# Side-chain swaps in a nanobody against RNA polymerase subunit beta

The target was DNA-directed RNA polymerase subunit beta, possibly just one domain of it. Its site was mostly helical, mixing nonpolar side chains with charged ones. All structures and binding effects described here were computed, and none was measured.

Target sequence: MPEHHRPIRRPTRSFDNIVGSHDPAEETRIAHATASALLTRVRADDSGESADRLVAFTAEHGIDEIAELWSKAPSRTLPGALWRLYVLQLAIHGDPQTAALLYERGRVELASADAVVAGAPVPADPDELVVLIDAILHGAFRGDFAVALDRAAAFCRVQASGATHVADDYEATEPQRASELTTRALRLSSYAQDLSASAVLWRIDGLV

Starting nanobody: EVQLVESGGGLVQAGGSLRLSCVASGITSDLLLMAWYRQPPGNERDWVATILGGFGFYADSVKGRFTVSRDNAKNTLYLQMNSLEPEDTATYYCWDILTDIWGQGTLVTVSS

In silico complex, binder last:
Amino acid sequence: MPEHHRPIRRPTRSFDNIVGSHDPAEETRIAHATASALLTRVRADDSGESADRLVAFTAEHGIDEIAELWSKAPSRTLPGALWRLYVLQLAIHGDPQTAALLYERGRVELASADAVVAGAPVPADPDELVVLIDAILHGAFRGDFAVALDRAAAFCRVQASGATHVADDYEATEPQRASELTTRALRLSSYAQDLSASAVLWRIDGLV
Amino acid sequence: EVQLVESGGGLVQAGGSLRLSCVASGITSDLLLMAWYRQPPGNERDWVATILGGFGFYADSVKGRFTVSRDNAKNTLYLQMNSLEPEDTATYYCWDILTDIWGQGTLVTVSS
Repeated sequence: MPEHHRPIRRPTRSFDNIVGSHDPAEETRIAHATASALLTRVRADDSGESADRLVAFTAEHGIDEIAELWSKAPSRTLPGALWRLYVLQLAIHGDPQTAALLYERGRVELASADAVVAGAPVPADPDELVVLIDAILHGAFRGDFAVALDRAAAFCRVQASGATHVADDYEATEPQRASELTTRALRLSSYAQDLSASAVLWRIDGLV
Repeated sequence: EVQLVESGGGLVQAGGSLRLSCVASGITSDLLLMAWYRQPPGNERDWVATILGGFGFYADSVKGRFTVSRDNAKNTLYLQMNSLEPEDTATYYCWDILTDIWGQGTLVTVSS
């Protein structure tokens, strides 16, 4: 019978040599277990204080190793969805001025209900955009989870449109920045598709 | 009312080991999301380790040397510290993140 557990040392007959969690199936199981346990526990707190503390904790201290684990899960699973929400929070908090620029440009260019679905009036400054993404995350932990996923998807679509159009503006004068913004727009569009699909799955009890 | 009490600190020589305990009382903390922090003398608190659902996550400075674990039957969180270095000298605190309750701390001194 093969042995898949962590080895300690190497005697000639009883050496185990497995080290850590390099097994993709085990990493997937742990990703799902931790995502489900965390979401269930935080949402069980009707006061909302656990959600507030979790959002503050992730913003201030980061959860890089937990996030890395969730990033390896399939995109339309509970850990995949939570990872995308976390990455979105980090991106907005890390550069709120750029995020506000892209959001305003995307809102003007889209001329659609996405900015309304995301729940912001026109953000006047970067601080208001940080408030918006944090409100979406609080909704994921306190309110209707599928609605929060749809709001995050709409947010991503507005950002992606902004990134696309700002990239077009810079293409002739700053081609490296235009290329970076184009890559960002593609990632944001992919997030939007995955978050929307995850919301549909959640509503039918299929987001595992 | 929830209370966290750390113990197991003390004086140890470099290369030695210690096991810290953090006992939760007065409540149903399920020990789901807990952390260890440390405050070196004259410095701010630094993150050491987090446990989520029985799985541990570690700061780079302690990876491979420290292990966080829990025993829910005893309502106890553990920090096993191996290969201790003088830089590990600090007061160690446990924190129940979702309830925002901190322990009082236990002093670890690692001598050369």

Numbering runs sequentially along each chain, without an antibody scheme. In the starting model, the binder's CDR1 lay against target A37 and R41, CDR2 against I30, T34, L38, E65 and I66, and CDR3 against R41, V42, S50, R53 and F57. Both chains had an F57. Each round made swaps in the baseline, the best binder up to that point.

## Round 1

T99D replaced a CDR3 threonine that only grazed target R41 and R53. Predicted binding was essentially unchanged, and the swap was dropped. The aspartate formed a salt bridge with R41, but the cost of shedding water from both charges may have offset it.

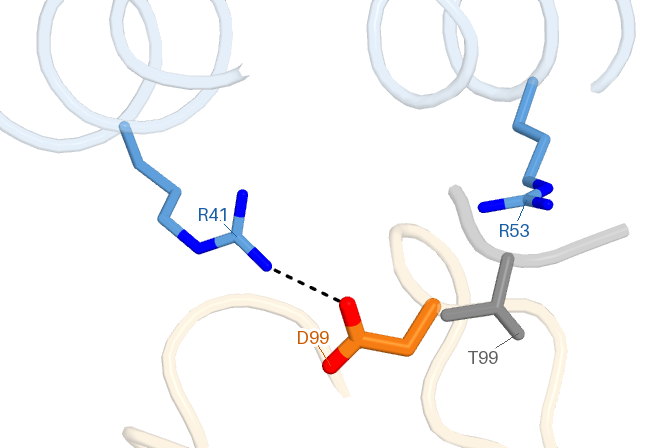
T99D beside target R41 and R53, with the old side chain gray, the new one orange and target residues blue. Dashes in these pictures mark polar contacts in a single prediction; the text counts only contacts that most of the models share.

## Round 2

G53S added a side chain at a CDR2 position with no lasting target contact. The modelled interaction got stronger, and this became the baseline. The serine rested on target T34, and binder W95 picked up target H61. Serine may have filled a small gap or steadied the loop.

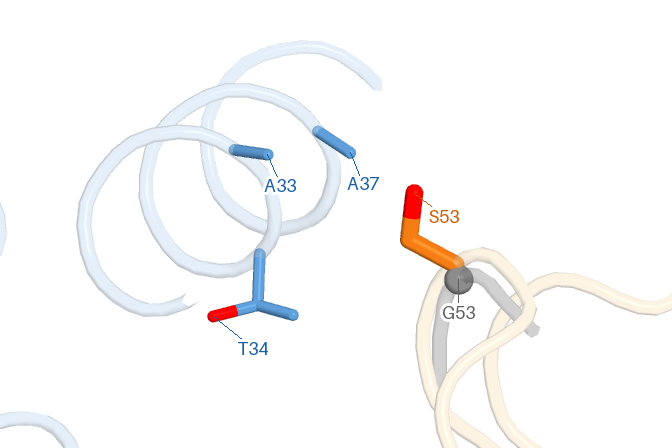
G53S with target A33, T34 and A37.

## Round 3

T50L, Y58S and T99D came together. Binder T50 had brushed target I66, while Y58 and T99 had no regular partners. The result was a predicted gain, and all three were carried forward. In a shifted pose, L50 packed against I66, D99 paired with target R41, and the binder's L98 backbone hydrogen-bonded to target R53. S58 stayed unengaged. Better nonpolar packing could have helped, but no swap could be credited individually.

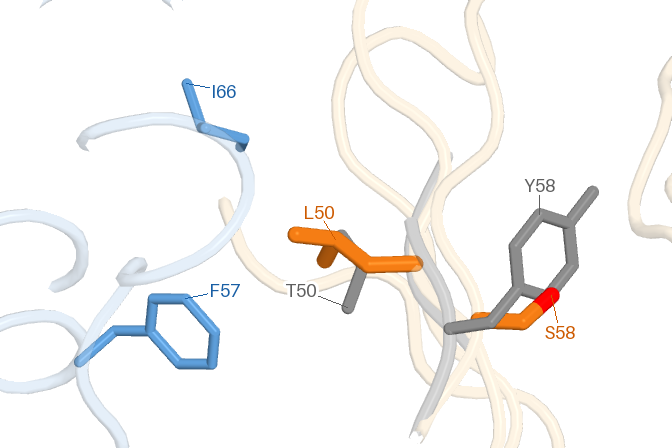
T50L and Y58S near target F57 and I66, with the old binder laid onto the new pose.

## Round 4

L32F, S53T and D99I altered the leucine on target A37 and R41, the serine on T34 and the aspartate paired with R41. The variant was predicted to bind more weakly and was set aside. F32 additionally reached target L38, but T53 and I99 made only glancing contacts. The binder moved, pulling its W95 and I97 off target F57 and its L50 off I66. That lost packing and the missing salt bridge probably outweighed the new contacts.

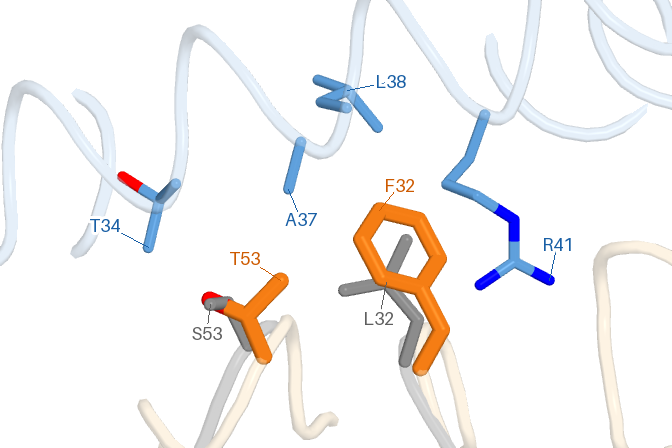
L32F and S53T by target T34, A37, L38 and R41, with the old binder laid onto the new pose.

## Round 5

L52V, F55S and I97V shrank three side chains. Binder L52 had touched target T34, L38 and I66, F55 had covered I30 and T34, and I97 lay on target F57. A large predicted loss followed, so the baseline stayed. The pose changed: V52 kept only I66, S55 had no steady partner, and V97 still met F57. Reduced nonpolar coverage by CDR2 was a likely cause.

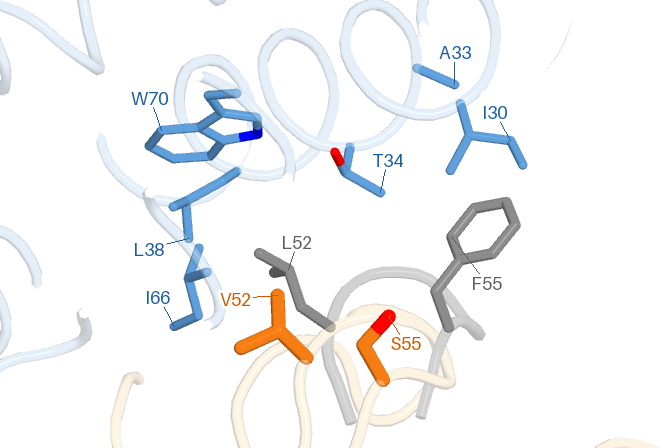
L52V and F55S with target I30, T34, L38 and I66.

## Round 6

D30G, F55L and L98F replaced the aspartate bridging to target R41, the ring on I30 and T34, and the leucine among R41, V42 and L54. This design was expected to be a much weaker binder and was discarded. As the pose shifted, the salt bridge vanished and L55 moved to target L69. F98 reached target L38 and S50 but left L54, suggesting a different fit for the ring, though any of the swaps could have contributed.

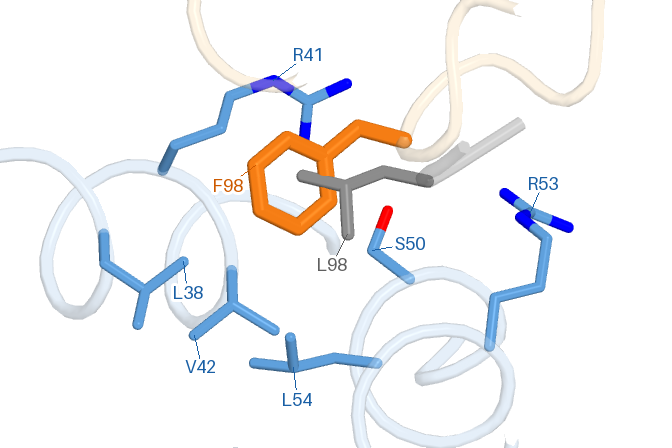
L98F among target L38, R41, V42 and L54.

## Round 7

L52I, S53G and I97V changed the leucine on target T34, L38 and I66, the serine on T34 and the isoleucine on target F57. The modelled interaction got far weaker, and none was kept. In the altered pose, I52 missed L38 and G53 lost T34, while V97 retained F57. Undoing round 2 plausibly hurt, as might isoleucine's branching close to the backbone.

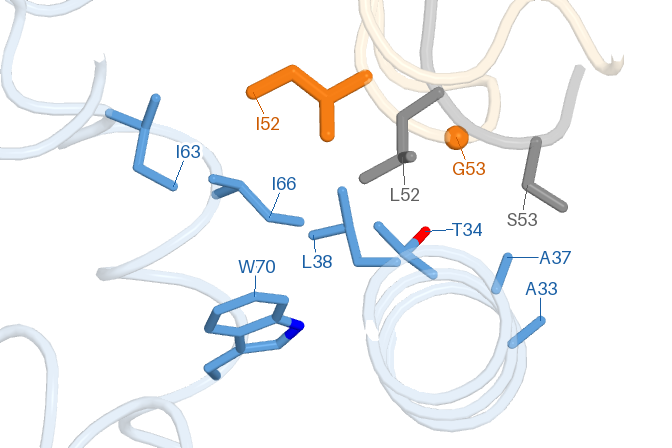
L52I and S53G near target T34, L38 and I66.

## Round 8

F57I and D99R replaced the binder ring on target E65 and I66 and the aspartate paired with R41. Predicted binding fell sharply, leaving the baseline in place. I57 kept the same partners despite a pose shift, but R99 put a positive charge near target R41. Repulsion was a reasonable explanation, although losing the ring may also have mattered.

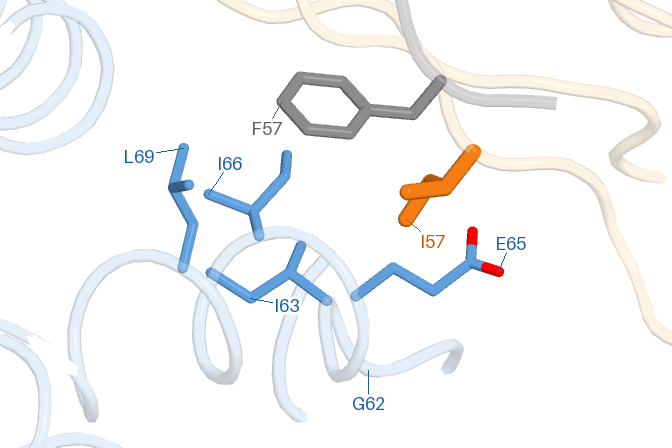
F57I beside target E65 and I66.

## Round 9

L50R, F57S and I97F changed binder residues resting on target I66, on E65 and I66, and on F57, respectively. The variant was predicted to bind far more weakly and was rejected. No reliable pose emerged, so its contacts could not be read. Placing a charge beside nonpolar I66 while removing a ring may have spoiled the packing.

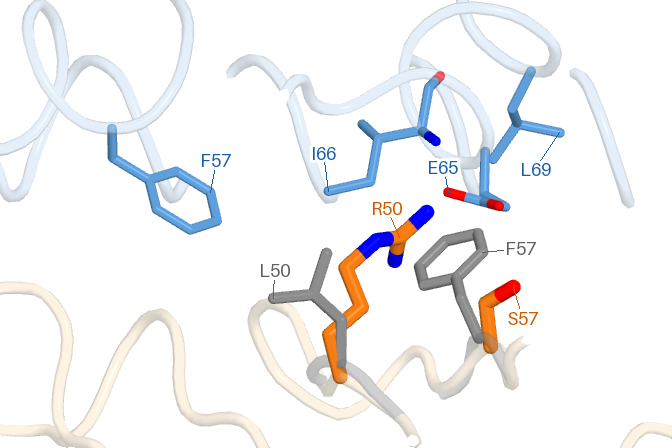
L50R and F57S near target F57, E65 and I66, with the variant laid onto the earlier design's pose.

## Round 10

L98I exchanged one isomer for another. The leucine had packed against target R41, V42 and L54, with its backbone bonded to R53. The predicted loss was large, and leucine stayed. Isoleucine kept R41 and the backbone bond and touched target S50, but missed V42 and L54. Binder D30, L50 and W95 also lost contacts. Leucine, branching farther from the backbone, apparently fitted this pocket better.

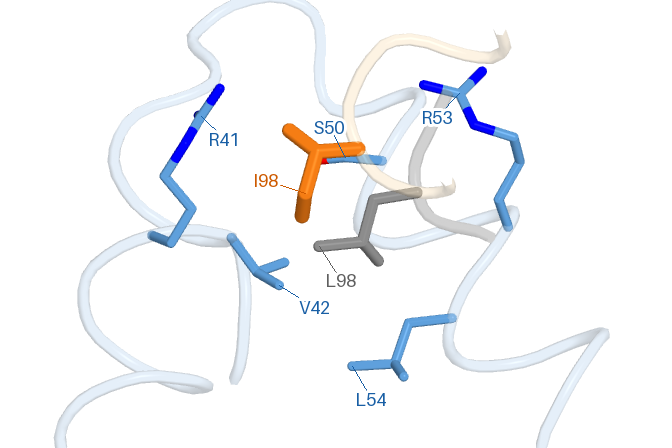
L98I among target R41, V42, S50, R53 and L54.

## Round 11

L52W and F55R replaced the leucine on target T34, L38 and I66 and the ring on I30 and T34. The modelled interaction became much weaker, and both were dropped. W52 additionally reached target I63 and W70, but R55 held only I30, and the displaced binder's L98 left V42. Tryptophan may have been too bulky, or arginine too polar.

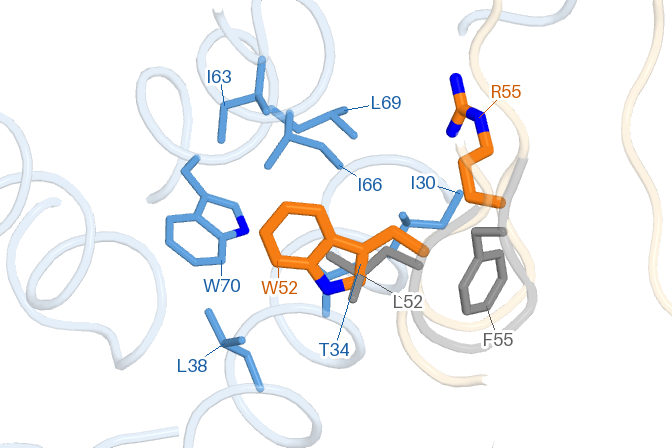
L52W and F55R with target I30, T34, L38, I63, I66 and W70.

## Round 12

F55Y added a hydroxyl to the ring lying on target I30 and T34. Predicted binding held roughly level, so the baseline was retained. Tyrosine preserved that packing and hydrogen-bonded to target R29, a bond that may have merely replaced one with water.

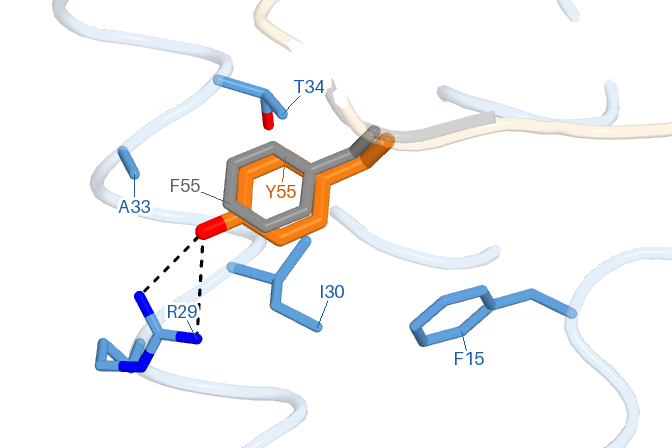
F55Y near target R29, I30 and T34.

## Round 13

L98V shortened the leucine among target R41, V42 and L54. The design was expected to be a far weaker binder and was not kept. The pose moved, and valine, like isoleucine, touched R41 and S50 while missing V42 and L54. Its backbone bond to target R53 survived, pointing to side-chain reach as the likely problem.

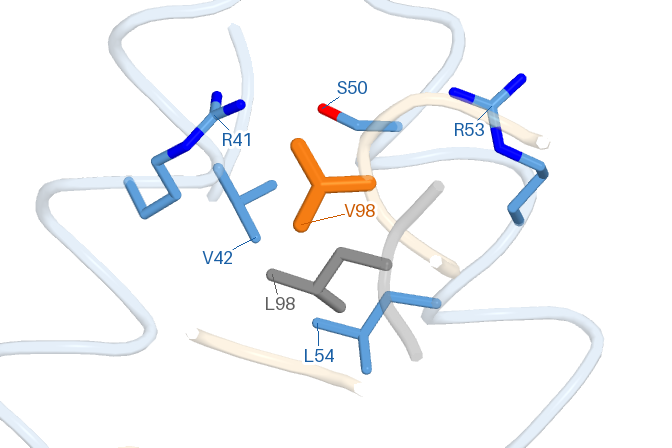
L98V among target R41, V42, S50, R53 and L54.

## Round 14

L32V, L50T and D99S changed the leucine on target A37 and R41, the leucine on I66 and the aspartate paired with R41. There was no clear predicted gain or loss, and the baseline stood. V32 kept both partners, T50 lost I66, and S99 hydrogen-bonded to R41. Neither L50 nor the D99 salt bridge seemed essential, unless valine had compensated.

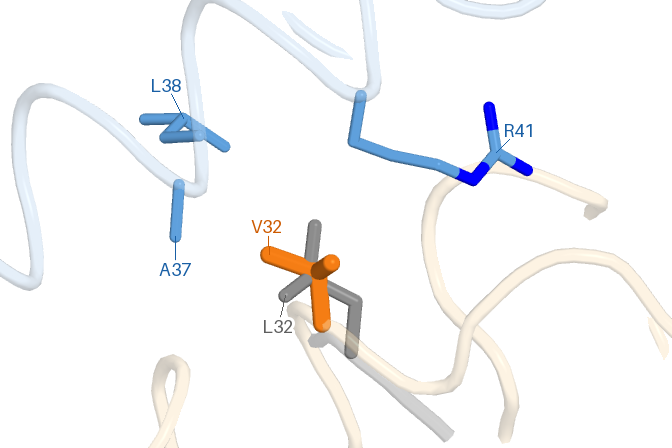
L32V beside target A37, L38 and R41.

## Round 15

F55L, this time alone, replaced the ring on target I30 and T34. The modelled interaction stayed about as strong, and the swap was not adopted. The binder repositioned, with L55 meeting target I18. A ring thus appeared optional here, and round 6's loss more likely involved D30G or L98F.

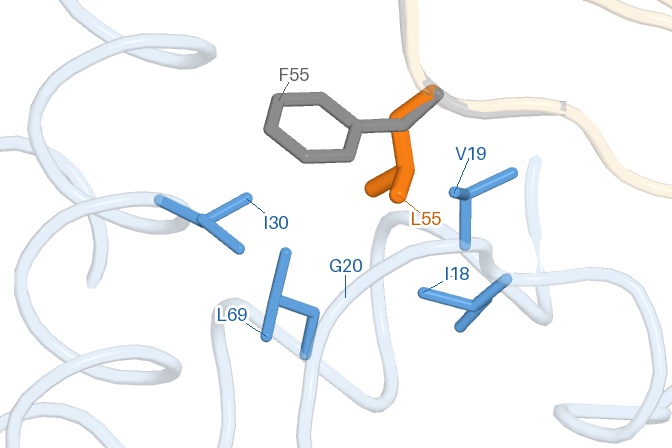
F55L near target I18, I30 and L69, with the old binder laid onto the new pose.

## Round 16

L52H, S53P and I97Y replaced the leucine on target T34, L38 and I66, the serine on T34 and the isoleucine on target F57. A steep predicted loss ruled the set out. The pose was too uncertain to assign contacts. Histidine's polarity, proline's rigidity or tyrosine's bulk could each have interfered.

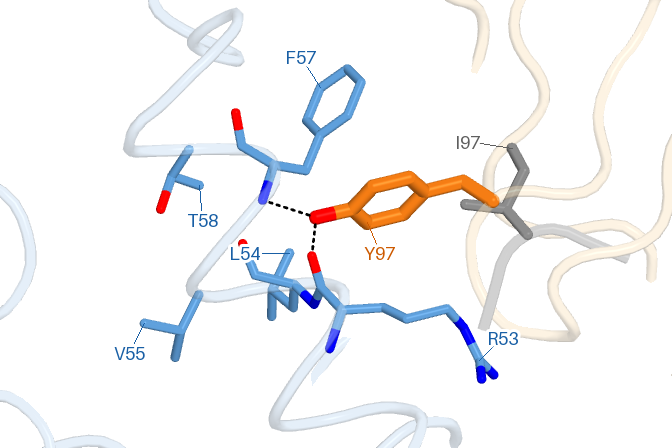
I97Y near target R53, L54 and F57.

## Round 17

L32V and F57Y changed the leucine on target A37 and R41 and the binder ring on E65 and I66. This variant was predicted to bind more tightly and became the baseline. In a shifted pose, V32 kept only R41, Y57 retained both partners, and binder F55 gained I66, while D30 lost its salt bridge. Closer CDR2 packing around I66 may have helped, but neither swap was tested alone.

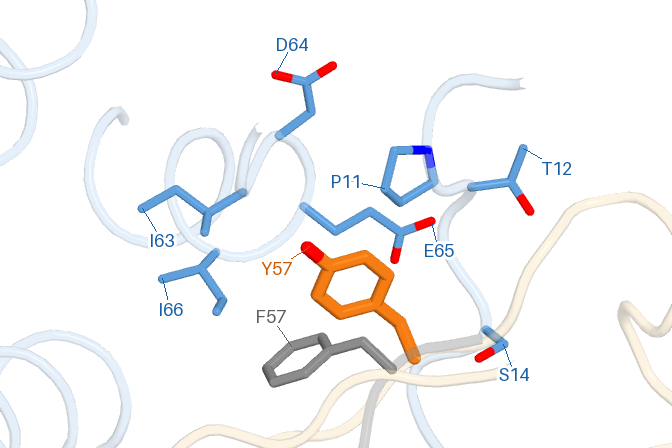
F57Y with target I63, D64, E65 and I66.

## What the predictions favor

The round 17 design was the best overall, carrying L32V, T50L, G53S, F57Y, Y58S and T99D. It had a confidently modelled interface and was predicted to bind far more tightly than the start.

Final nanobody: EVQLVESGGGLVQAGGSLRLSCVASGITSDLVLMAWYRQPPGNERDWVALILSGFGYSADSVKGRFTVSRDNAKNTLYLQMNSLEPEDTATYYCWDILDDIWGQGTLVTVSS

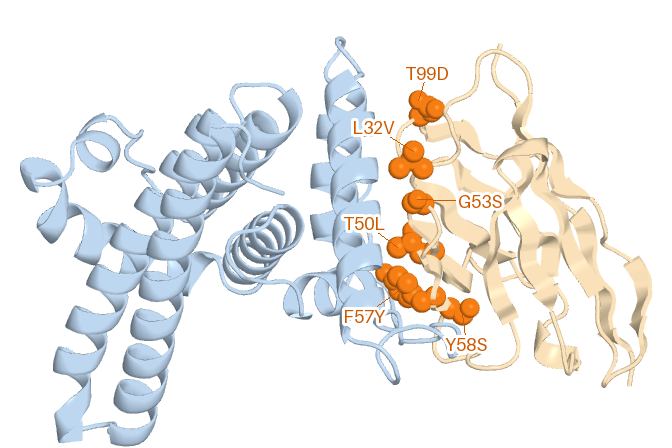
The final complex, with the target pale blue, the binder pale orange and side chains differing from the start as orange spheres.

The predictions favored nonpolar side chains of well-matched shape. The clearest case was binder L98, reaching target V42 and L54 beside R41, with backbone bonds to S50 and R53. Isoleucine and valine there each caused large predicted losses. Binder L52 finally covered target T34, L38, I66 and W70, and every replacement fared poorly, though always alongside other swaps. Binder L50, W95 and I97 gathered on target F57.

In CDR2, the models also favored a ring at 57 against target E65 and I66, and serine over glycine at 53, although serine's direct contact was absent from the final model. Position 55 accepted phenylalanine, tyrosine or leucine. Near target R41, valine at binder 32 and aspartate or a small polar residue at 99 were compatible with the site.

The predictions argued against shortening or reshaping L98 and, less directly, against disturbing L52 or placing a positive charge beside R41. An added salt bridge or hydrogen bond alone brought no clear predicted gain.